# Recognizing a loop leucine on 6-carboxy-5,6,7,8-tetrahydropterin synthase

A leucine on a surface loop, next to a lysine, marks this site on 6-carboxy-5,6,7,8-tetrahydropterin synthase from *Leptospirillum*. The site also includes small strand residues, loop histidines and a helix bearing an aspartate.

Target sequence: MFLISVTATFAASHILPGYPGLCSKLHGHNWTVEVAWSSQGLDPLGMALDFHEAETLLGPLIKELDHSHLNDHPFFRERLPTSEQVAFFLYTRLKEIMSSRTDSTVRLDQVAVTEMAPYKAIYRETSG

Starting minibinder, 80 residues: SRAAERILREVLKYAREKGITLNEEEARRYIEQIVGLEIIPPDKILSTIKSIIDRSKPEEILENIENYLEFVRGLKAQQQ

Predicted starting complex, target first:
């Protein structure tokens, strides 16, 4: 089994109401996202997933969050934009995009989000 | 600018509808600076400030608008 990953960054602010101290006030971060896919096989060129294709899948989602206030995003109306919830959002959206690719053995493995190093929140589905 | 004045009017109106009176001069100062950086589209600035009003304690709204200005200044600085 092969794993491949792509890393991207975006700048966004958020508010976490109900948290103590400065977390309850508006703060901005440079967020880091790492997306990993798995594959049991390789294509004829020896690749599991073309890195340009991986960037094409992820790029629009990063652009959607970049330069934004996360609490303003519809997904975060009823969900506080914690690193865990951002990872869940990105995973969910990538899974939907991937569902239109019916002839591939490549699967979305996980999404990892860092709002501040060294802490990382990871979302993945339970293996069936 | 026209965009900053429109945003200020809408912000003050939105706050008033929620029973909140913001210091107009202070709000104007922050909004003019946010718009003047030309990093965030005016419609997104307005949407974000409404979200700040919705999610902040009333006494912290202006502080959070100022924190948003500092965030946008950080975006501008990263372009260099």
């Amino acid at each position: 089994m092969f794993l491949i990953s792509v890393t991207a960054t975006f700048a966004a602010s958020h508010i976490l109401p109900g948290y103590p101290g400065l977390c309850s006030k508006l703060h901005g971060h440079n967020w880091t996202v790492e997306v990993a896919w798995s594959s049991q096989g390789l294509d004829p060129l020896g690749m599991a997933l073309d890195f340009h294709e991986a960037e094409t899948l992820l790029g629009p989602l990063i652009k959607e969050l970049d330069h934004s206030h996360l609490n303003d995003h519809p997904f975060f109306r009823e969900r506080l934009p914690t690193s865990e919830q951002v990872a869940f959002f990105l995973y969910t959206r990538l899974k939907e995009i991937m569902s239109s690719r019916t002839d591939s053995t490549v699967r979305l493995d996980q999404v990892a989000v860092t709002e501040m190093a060294p802490y990382k929140a990871i979302y993945r589905e339970t293996s069936g | 600018s026209r965009a900053a004045e429109r945003i200020l009017r809408e912000v003050l109106k939105y706050a008033r509808e929620k029973g909140i009176t913001l210091n107009e001069e202070e709000a104007r100062r922050y909004i003019e600076q946010i718009v003047g950086l030309e990093i965030i589209p005016p419609d997104k600035i307005l949407s974000t400030i409404k979200s700040i009003i919705d999610r902040s304690k009333p006494e912290e709204i202006l502080e959070n608008i100022e924190n948003y200005l500092e965030f946008v200044r950080g975006l501008k600085a990263q372009q260099q």

The binder's helices 3 and 4 meet that leucine, Leu26, through Ile52, Asn64, Asn67 and Tyr68. Each step mutates the current lead, the best design so far. All structures and effects on binding are computed, so they are plausible estimates rather than measurements.

## Step 1: T48K and F71L

Binder Thr48, in helix 3, rests against target His69, while Phe71, in helix 4, covers target Ala11, Ala12, Ser13 and Gly28. In this binder, T48K with F71L sharply reduces predicted binding. The variant cannot be placed reliably, so neither mutation can be singled out. The starting design remains the lead.

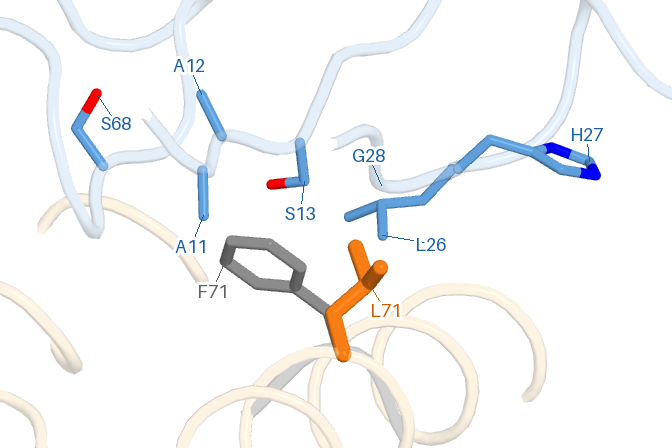
F71L laid onto the earlier design's pose, with the old side chain gray, the new one orange, and target residues including Ala11, Ser13 and Gly28 blue. Throughout, dashed lines are the polar contacts of just the one model drawn; the text follows the consensus of the predictions, so the two can differ.

## Step 2: T48Q and Q78N

Binder Thr48 touches target His69, and Gln78, in helix 4, hydrogen-bonds to target Asn30. When T48Q and Q78N are introduced into the current lead, modelled binding declines, and both are dropped.

Gln48 reaches target Ser68, His69 and Asp72 and bonds to the His69 backbone, but the shorter Asn78 only grazes Asn30. Elsewhere, binder Ile52 gains contact with target His69, and Ile40 loses target His67. The losses may outweigh the gains.

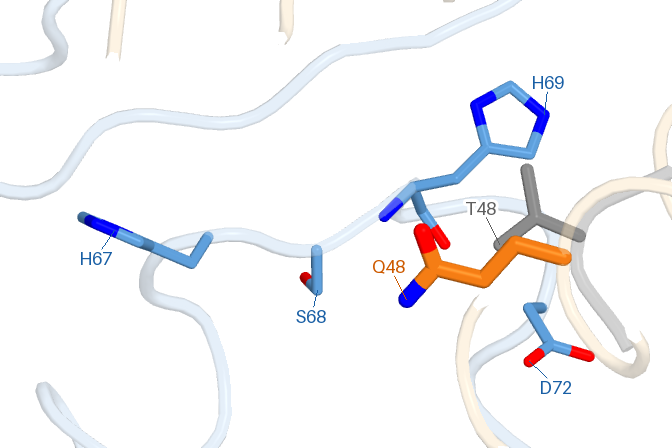
T48Q beside target His67, Ser68, His69 and Asp72.

## Step 3: S47N and F71I

Binder Ser47, in helix 3, hydrogen-bonds to target Asp72, and Phe71 lies across the target's strands. The S47N and F71I variant is predicted to bind far more weakly than the current lead and is discarded. No dependable complex emerges. Branched isoleucine may be a poor substitute for a flat ring, although S47N could contribute.

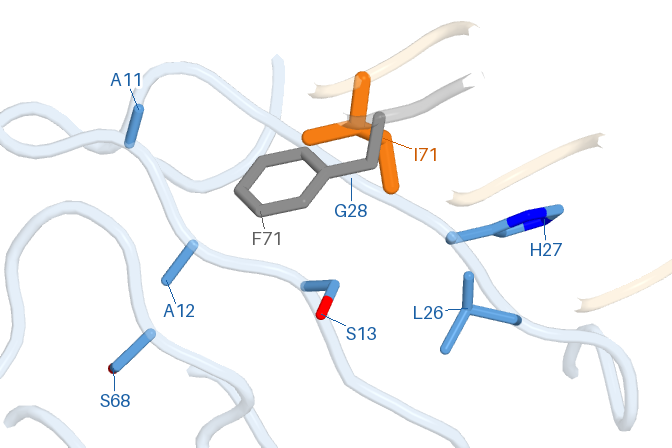
F71I near target Ala11, Ala12, Ser13 and Gly28.

## Step 4: R55L and Q79S

Binder Arg55, in helix 3, touches target Asn71 and hydrogen-bonds to the backbone of Phe76 and Arg77. Gln79, in helix 4, has no lasting partner on the target. After R55L and Q79S, the binder shows a predicted gain in affinity and becomes the current lead.

Leu55 keeps target Asn71 and adds Ile15 and Pro17, while binder Ser51 trades contact with target Asp72 for a hydrogen bond to His69. Covering nonpolar loop residues may help, but neither mutation is tested alone.

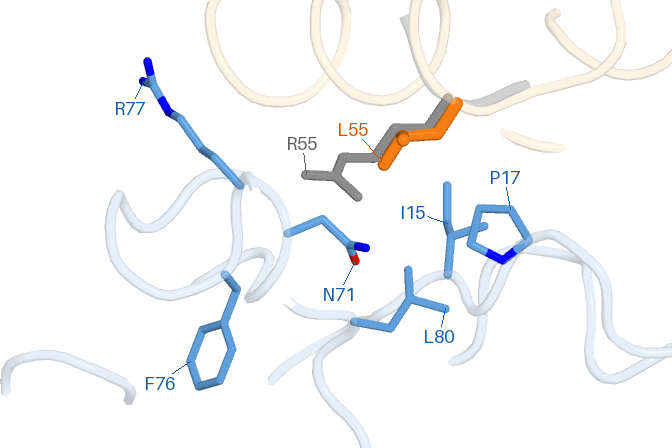
R55L among target Ile15, Pro17, Asn71, Phe76 and Arg77.

## Step 5: K13E

Binder Lys13, in helix 1, makes no persistent contact with the target. K13E produces computed binding equivalent to that of the current lead and is not kept. Glutamate finds no partner either, which probably explains why the charge reversal is tolerated.

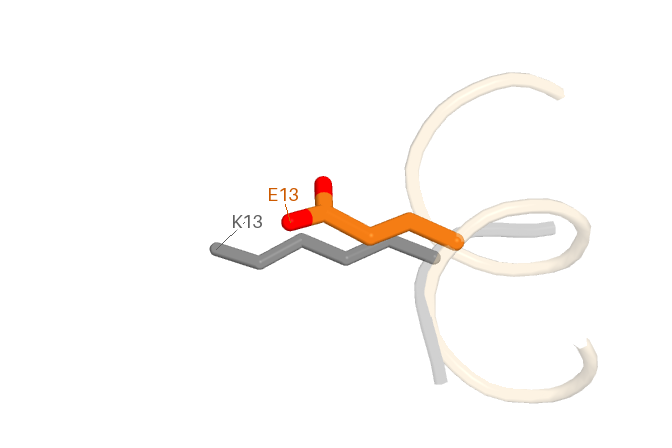
K13E, with no target residue close enough to draw.

## Step 6: F71Y

F71Y adds a hydroxyl to the binder ring covering target Ala11, Ala12, Ser13 and Gly28. The variant underperforms the current lead in predicted binding, so phenylalanine stays. Tyr71 preserves those contacts and adds hydrogen bonds to the backbone of target Ala11 and Ser68. These may not repay the cost of stripping water from the hydroxyl.

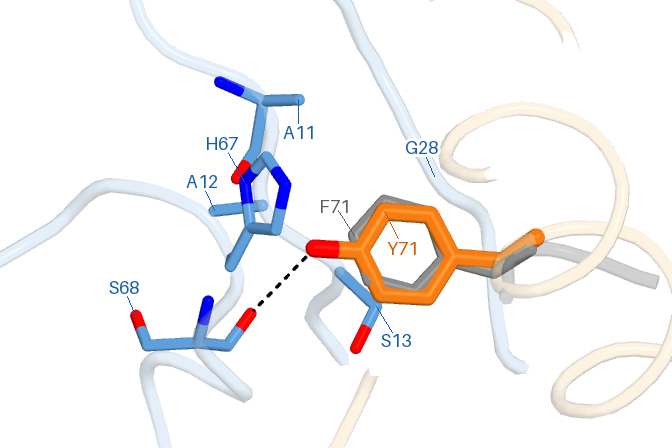
F71Y with target Ala11, Ala12, Ser13, Gly28 and Ser68.

## Step 7: S47M

S47M replaces the binder serine that hydrogen-bonds to target Asp72. The mutation boosts predicted binding and joins R55L and Q79S in the current lead.

Met47 lies against Asp72 without that bond, and the bond from binder Ser51 to target His69 also disappears. Exposed hydrogen bonds compete with water, so a long, flexible side chain may gain more by covering surface.

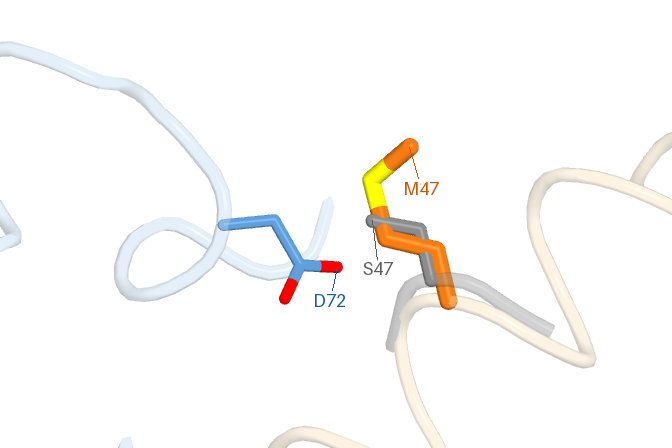
S47M beside target Asp72.

## Step 8: E60D

Binder Glu60, in helix 4, leans against target Lys25. When E60D enters the current lead, modelled binding holds steady, and the mutation is not retained. Asp60 forms a salt bridge with Lys25, apparently worth about as much as the contact it replaces.

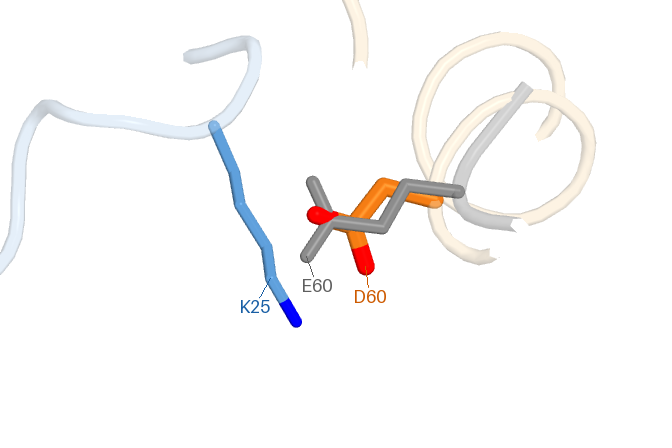
E60D beside target Lys25.

## Step 9: Y68S and L75H

In binder helix 4, Tyr68 meets target Leu26 and Leu75 meets target His67. Predicted binding of the Y68S and L75H variant is far weaker than that of the current lead, which stands. Its position on the target is uncertain. Loss of nonpolar surface is a plausible cause, though each mutation's share is unknown.

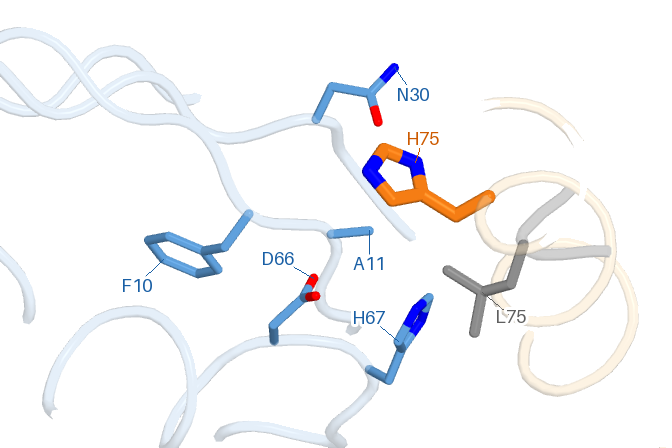
L75H near target Ala11, Asn30 and His67.

## Step 10: L75M

L75M alone changes the binder leucine resting on target His67. After this mutation, the binder shows an expected loss in affinity, so leucine stays. Met75 still touches His67, but binder Gln78 loses its hydrogen bond to target Asn30. Leucine's compact shape may seat this end of the helix better.

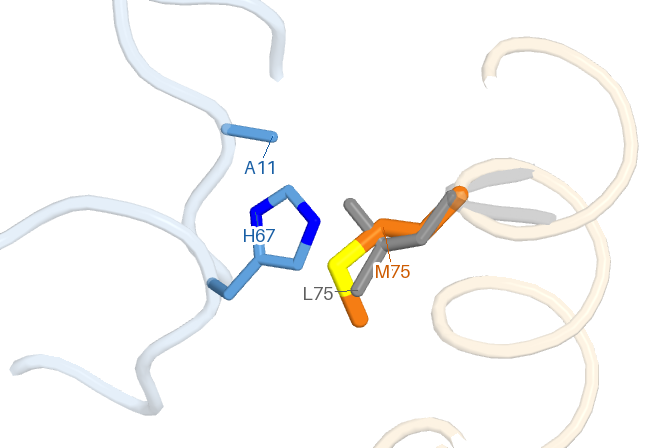
L75M with target Ala11 and His67.

## Step 11: L55S and N67M

Binder Leu55 touches target Ile15, Pro17 and Asn71, while Asn67, in helix 4, touches target Leu26 and bonds to its backbone. L55S with N67M produces predicted binding equivalent to that of the current lead, and neither is adopted.

Ser55 keeps only Ile15, and Met67 gives up the bond but contacts target Lys25 and Leu26. The changes may offset each other, or the gain in step 4 may owe little to leucine's added contacts.

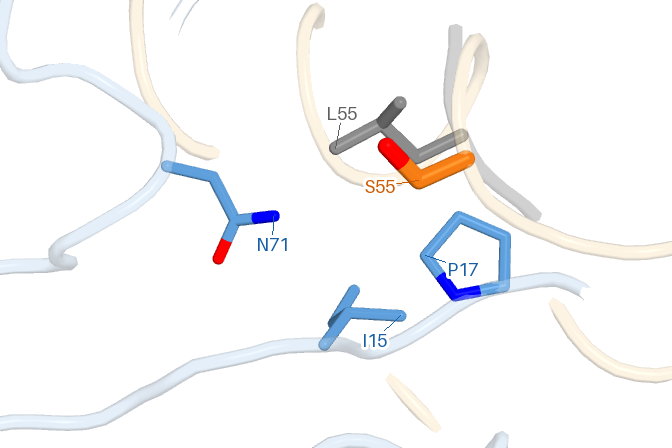
L55S with target Ile15, Pro17 and Asn71.

## Step 12: F71L

F71L, now alone, replaces the binder ring over the target's strands. The variant greatly underperforms the current lead in computed binding and is rejected. No reliable bound arrangement is found, suggesting that F71L could account for step 1. Alanine, serine and glycine offer a shallow surface that a broad ring probably covers better than a branched chain.

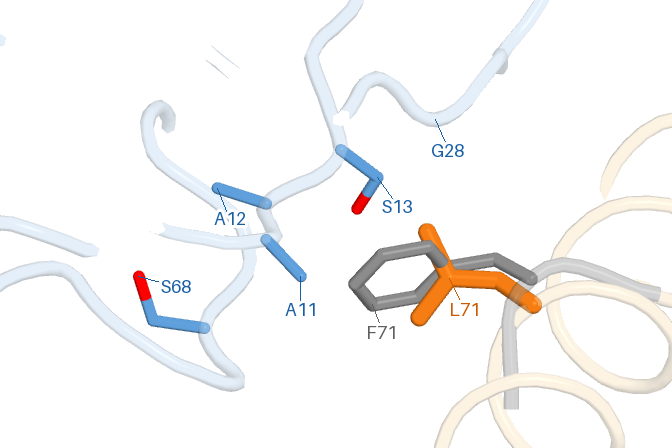
F71L near target Ala11, Ala12, Ser13 and Gly28.

## Step 13: I40Q and E63Q

Binder Ile40, in a loop, only brushes target His67, while Glu63, in helix 4, forms a salt bridge with target Lys25. Together, I40Q and E63Q reduce predicted binding and are dropped. Gln40 bonds to the His67 backbone, but Gln63 loses its hold on the target. The missing charge pair is a likely cause, though I40Q may contribute.

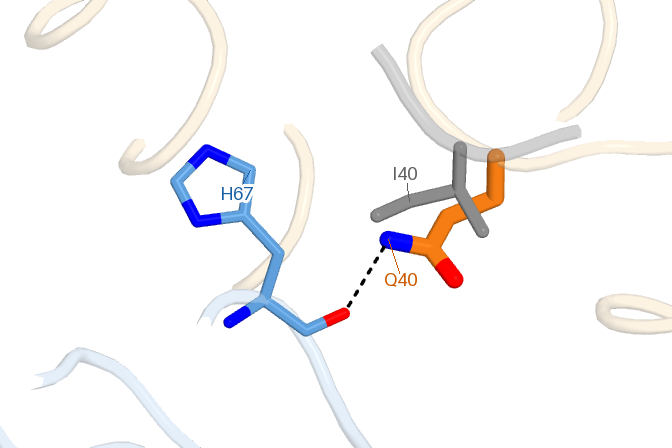
I40Q beside target His67.

## Step 14: N23D

Binder Asn23 sits in a loop with no regular target contact. With N23D introduced, predicted binding holds steady, and the current lead is unchanged. Asp23 also lacks a partner, so its charge presumably matters little.

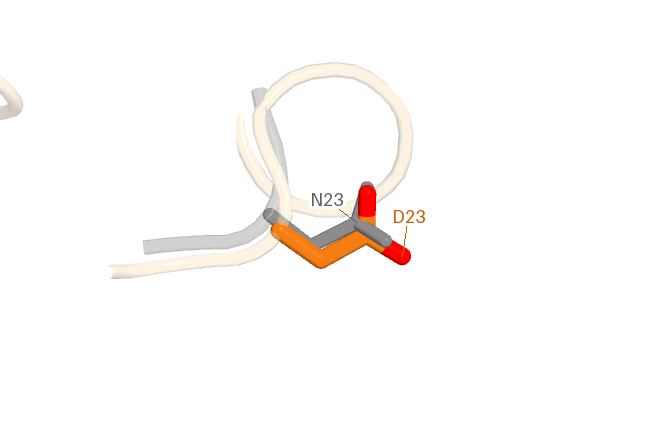
N23D, with no target residue near enough to show.

## Step 15: K13R and M47I

Binder Lys13 does not engage the target, whereas Met47 rests on target Asp72. The K13R and M47I variant is on par with the current lead in modelled binding and does not replace it. Arg13 remains unengaged and Ile47 keeps the Asp72 contact, suggesting that nonpolar bulk matters more than methionine's exact shape.

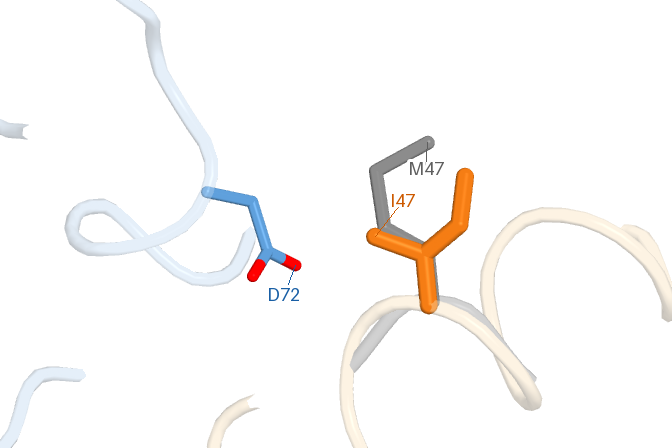
M47I beside target Asp72.

## Step 16: N64L

Binder Asn64, in helix 4, touches target Leu26 and hydrogen-bonds to its backbone. After N64L, the binder shows a large predicted loss in affinity, so asparagine stays.

Leu64 contacts target Lys25 and Leu26, but its side chain cannot make the bond, and binder Glu63 no longer nestles against Lys25. Covering a polar backbone group without supplying a partner is probably costly.

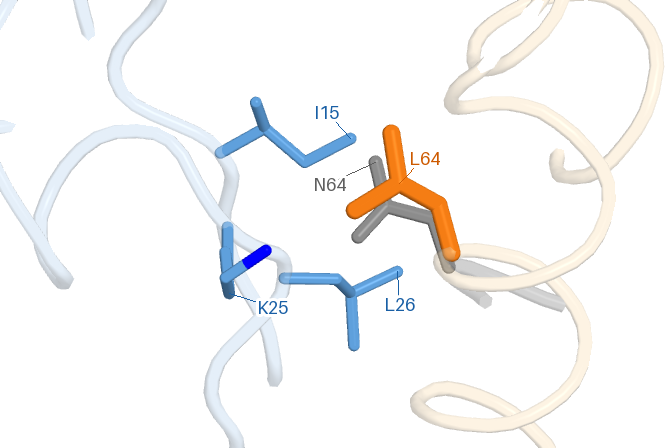
N64L with target Ile15, Lys25 and Leu26.

## Step 17: I40D and N64D

Binder Ile40 skims target His67, and Asn64 bonds to the backbone of target Leu26. Compared with the current lead, I40D with N64D produces looser predicted binding, and neither is kept.

Asp40 remains marginal, while Asp64 retains the bond and touches Lys25 and Leu26. Binder Asn67 loses its own bond to Leu26, although Ser51 regains one to target His69. A charge at position 64 may unsettle the neighboring bond, but its effect cannot be separated from that of I40D.

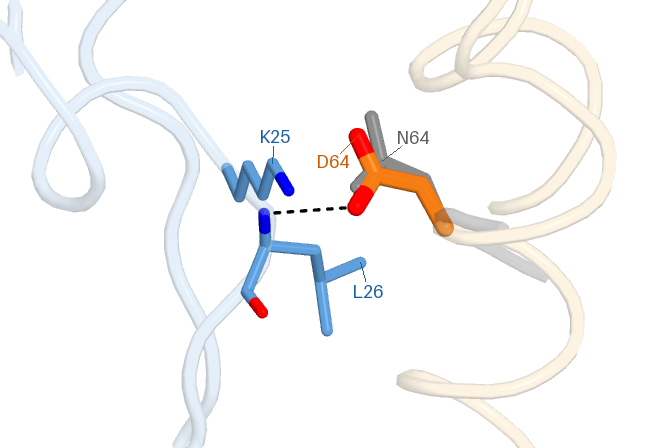
N64D with target Lys25 and Leu26.

## The resulting design: S47M, R55L and Q79S

The best design overall carries S47M, R55L and Q79S. It is predicted to bind better than the starting design, with a confidently modelled interface.

Final sequence: SRAAERILREVLKYAREKGITLNEEEARRYIEQIVGLEIIPPDKILMTIKSIIDLSKPEEILENIENYLEFVRGLKAQSQ

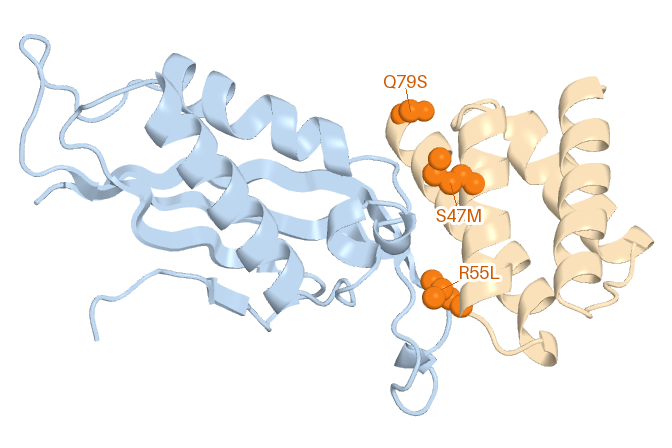
The whole final complex, with the target pale blue, the binder pale orange and side chains that differ from the start as orange spheres.

## What this target wants from a binder

The predictions most clearly favor binder Phe71 over the target's small strand residues and Asn64 as a partner for the backbone of target Leu26. Around these, they support keeping binder Tyr68 against Leu26, Glu63 opposite Lys25 and Gln78 reaching Asn30, although each is changed only alongside another mutation. Leucine is preferred to methionine at binder position 75, against target His67. In helix 3, a larger nonpolar side chain is favored at position 47, and leucine at 55 suits target Ile15 and Pro17 without appearing essential.

The predictions disfavor a branched aliphatic chain or an added hydroxyl at position 71, and a nonpolar replacement at 64. An additional hydrogen bond or salt bridge does not by itself ensure better predicted binding.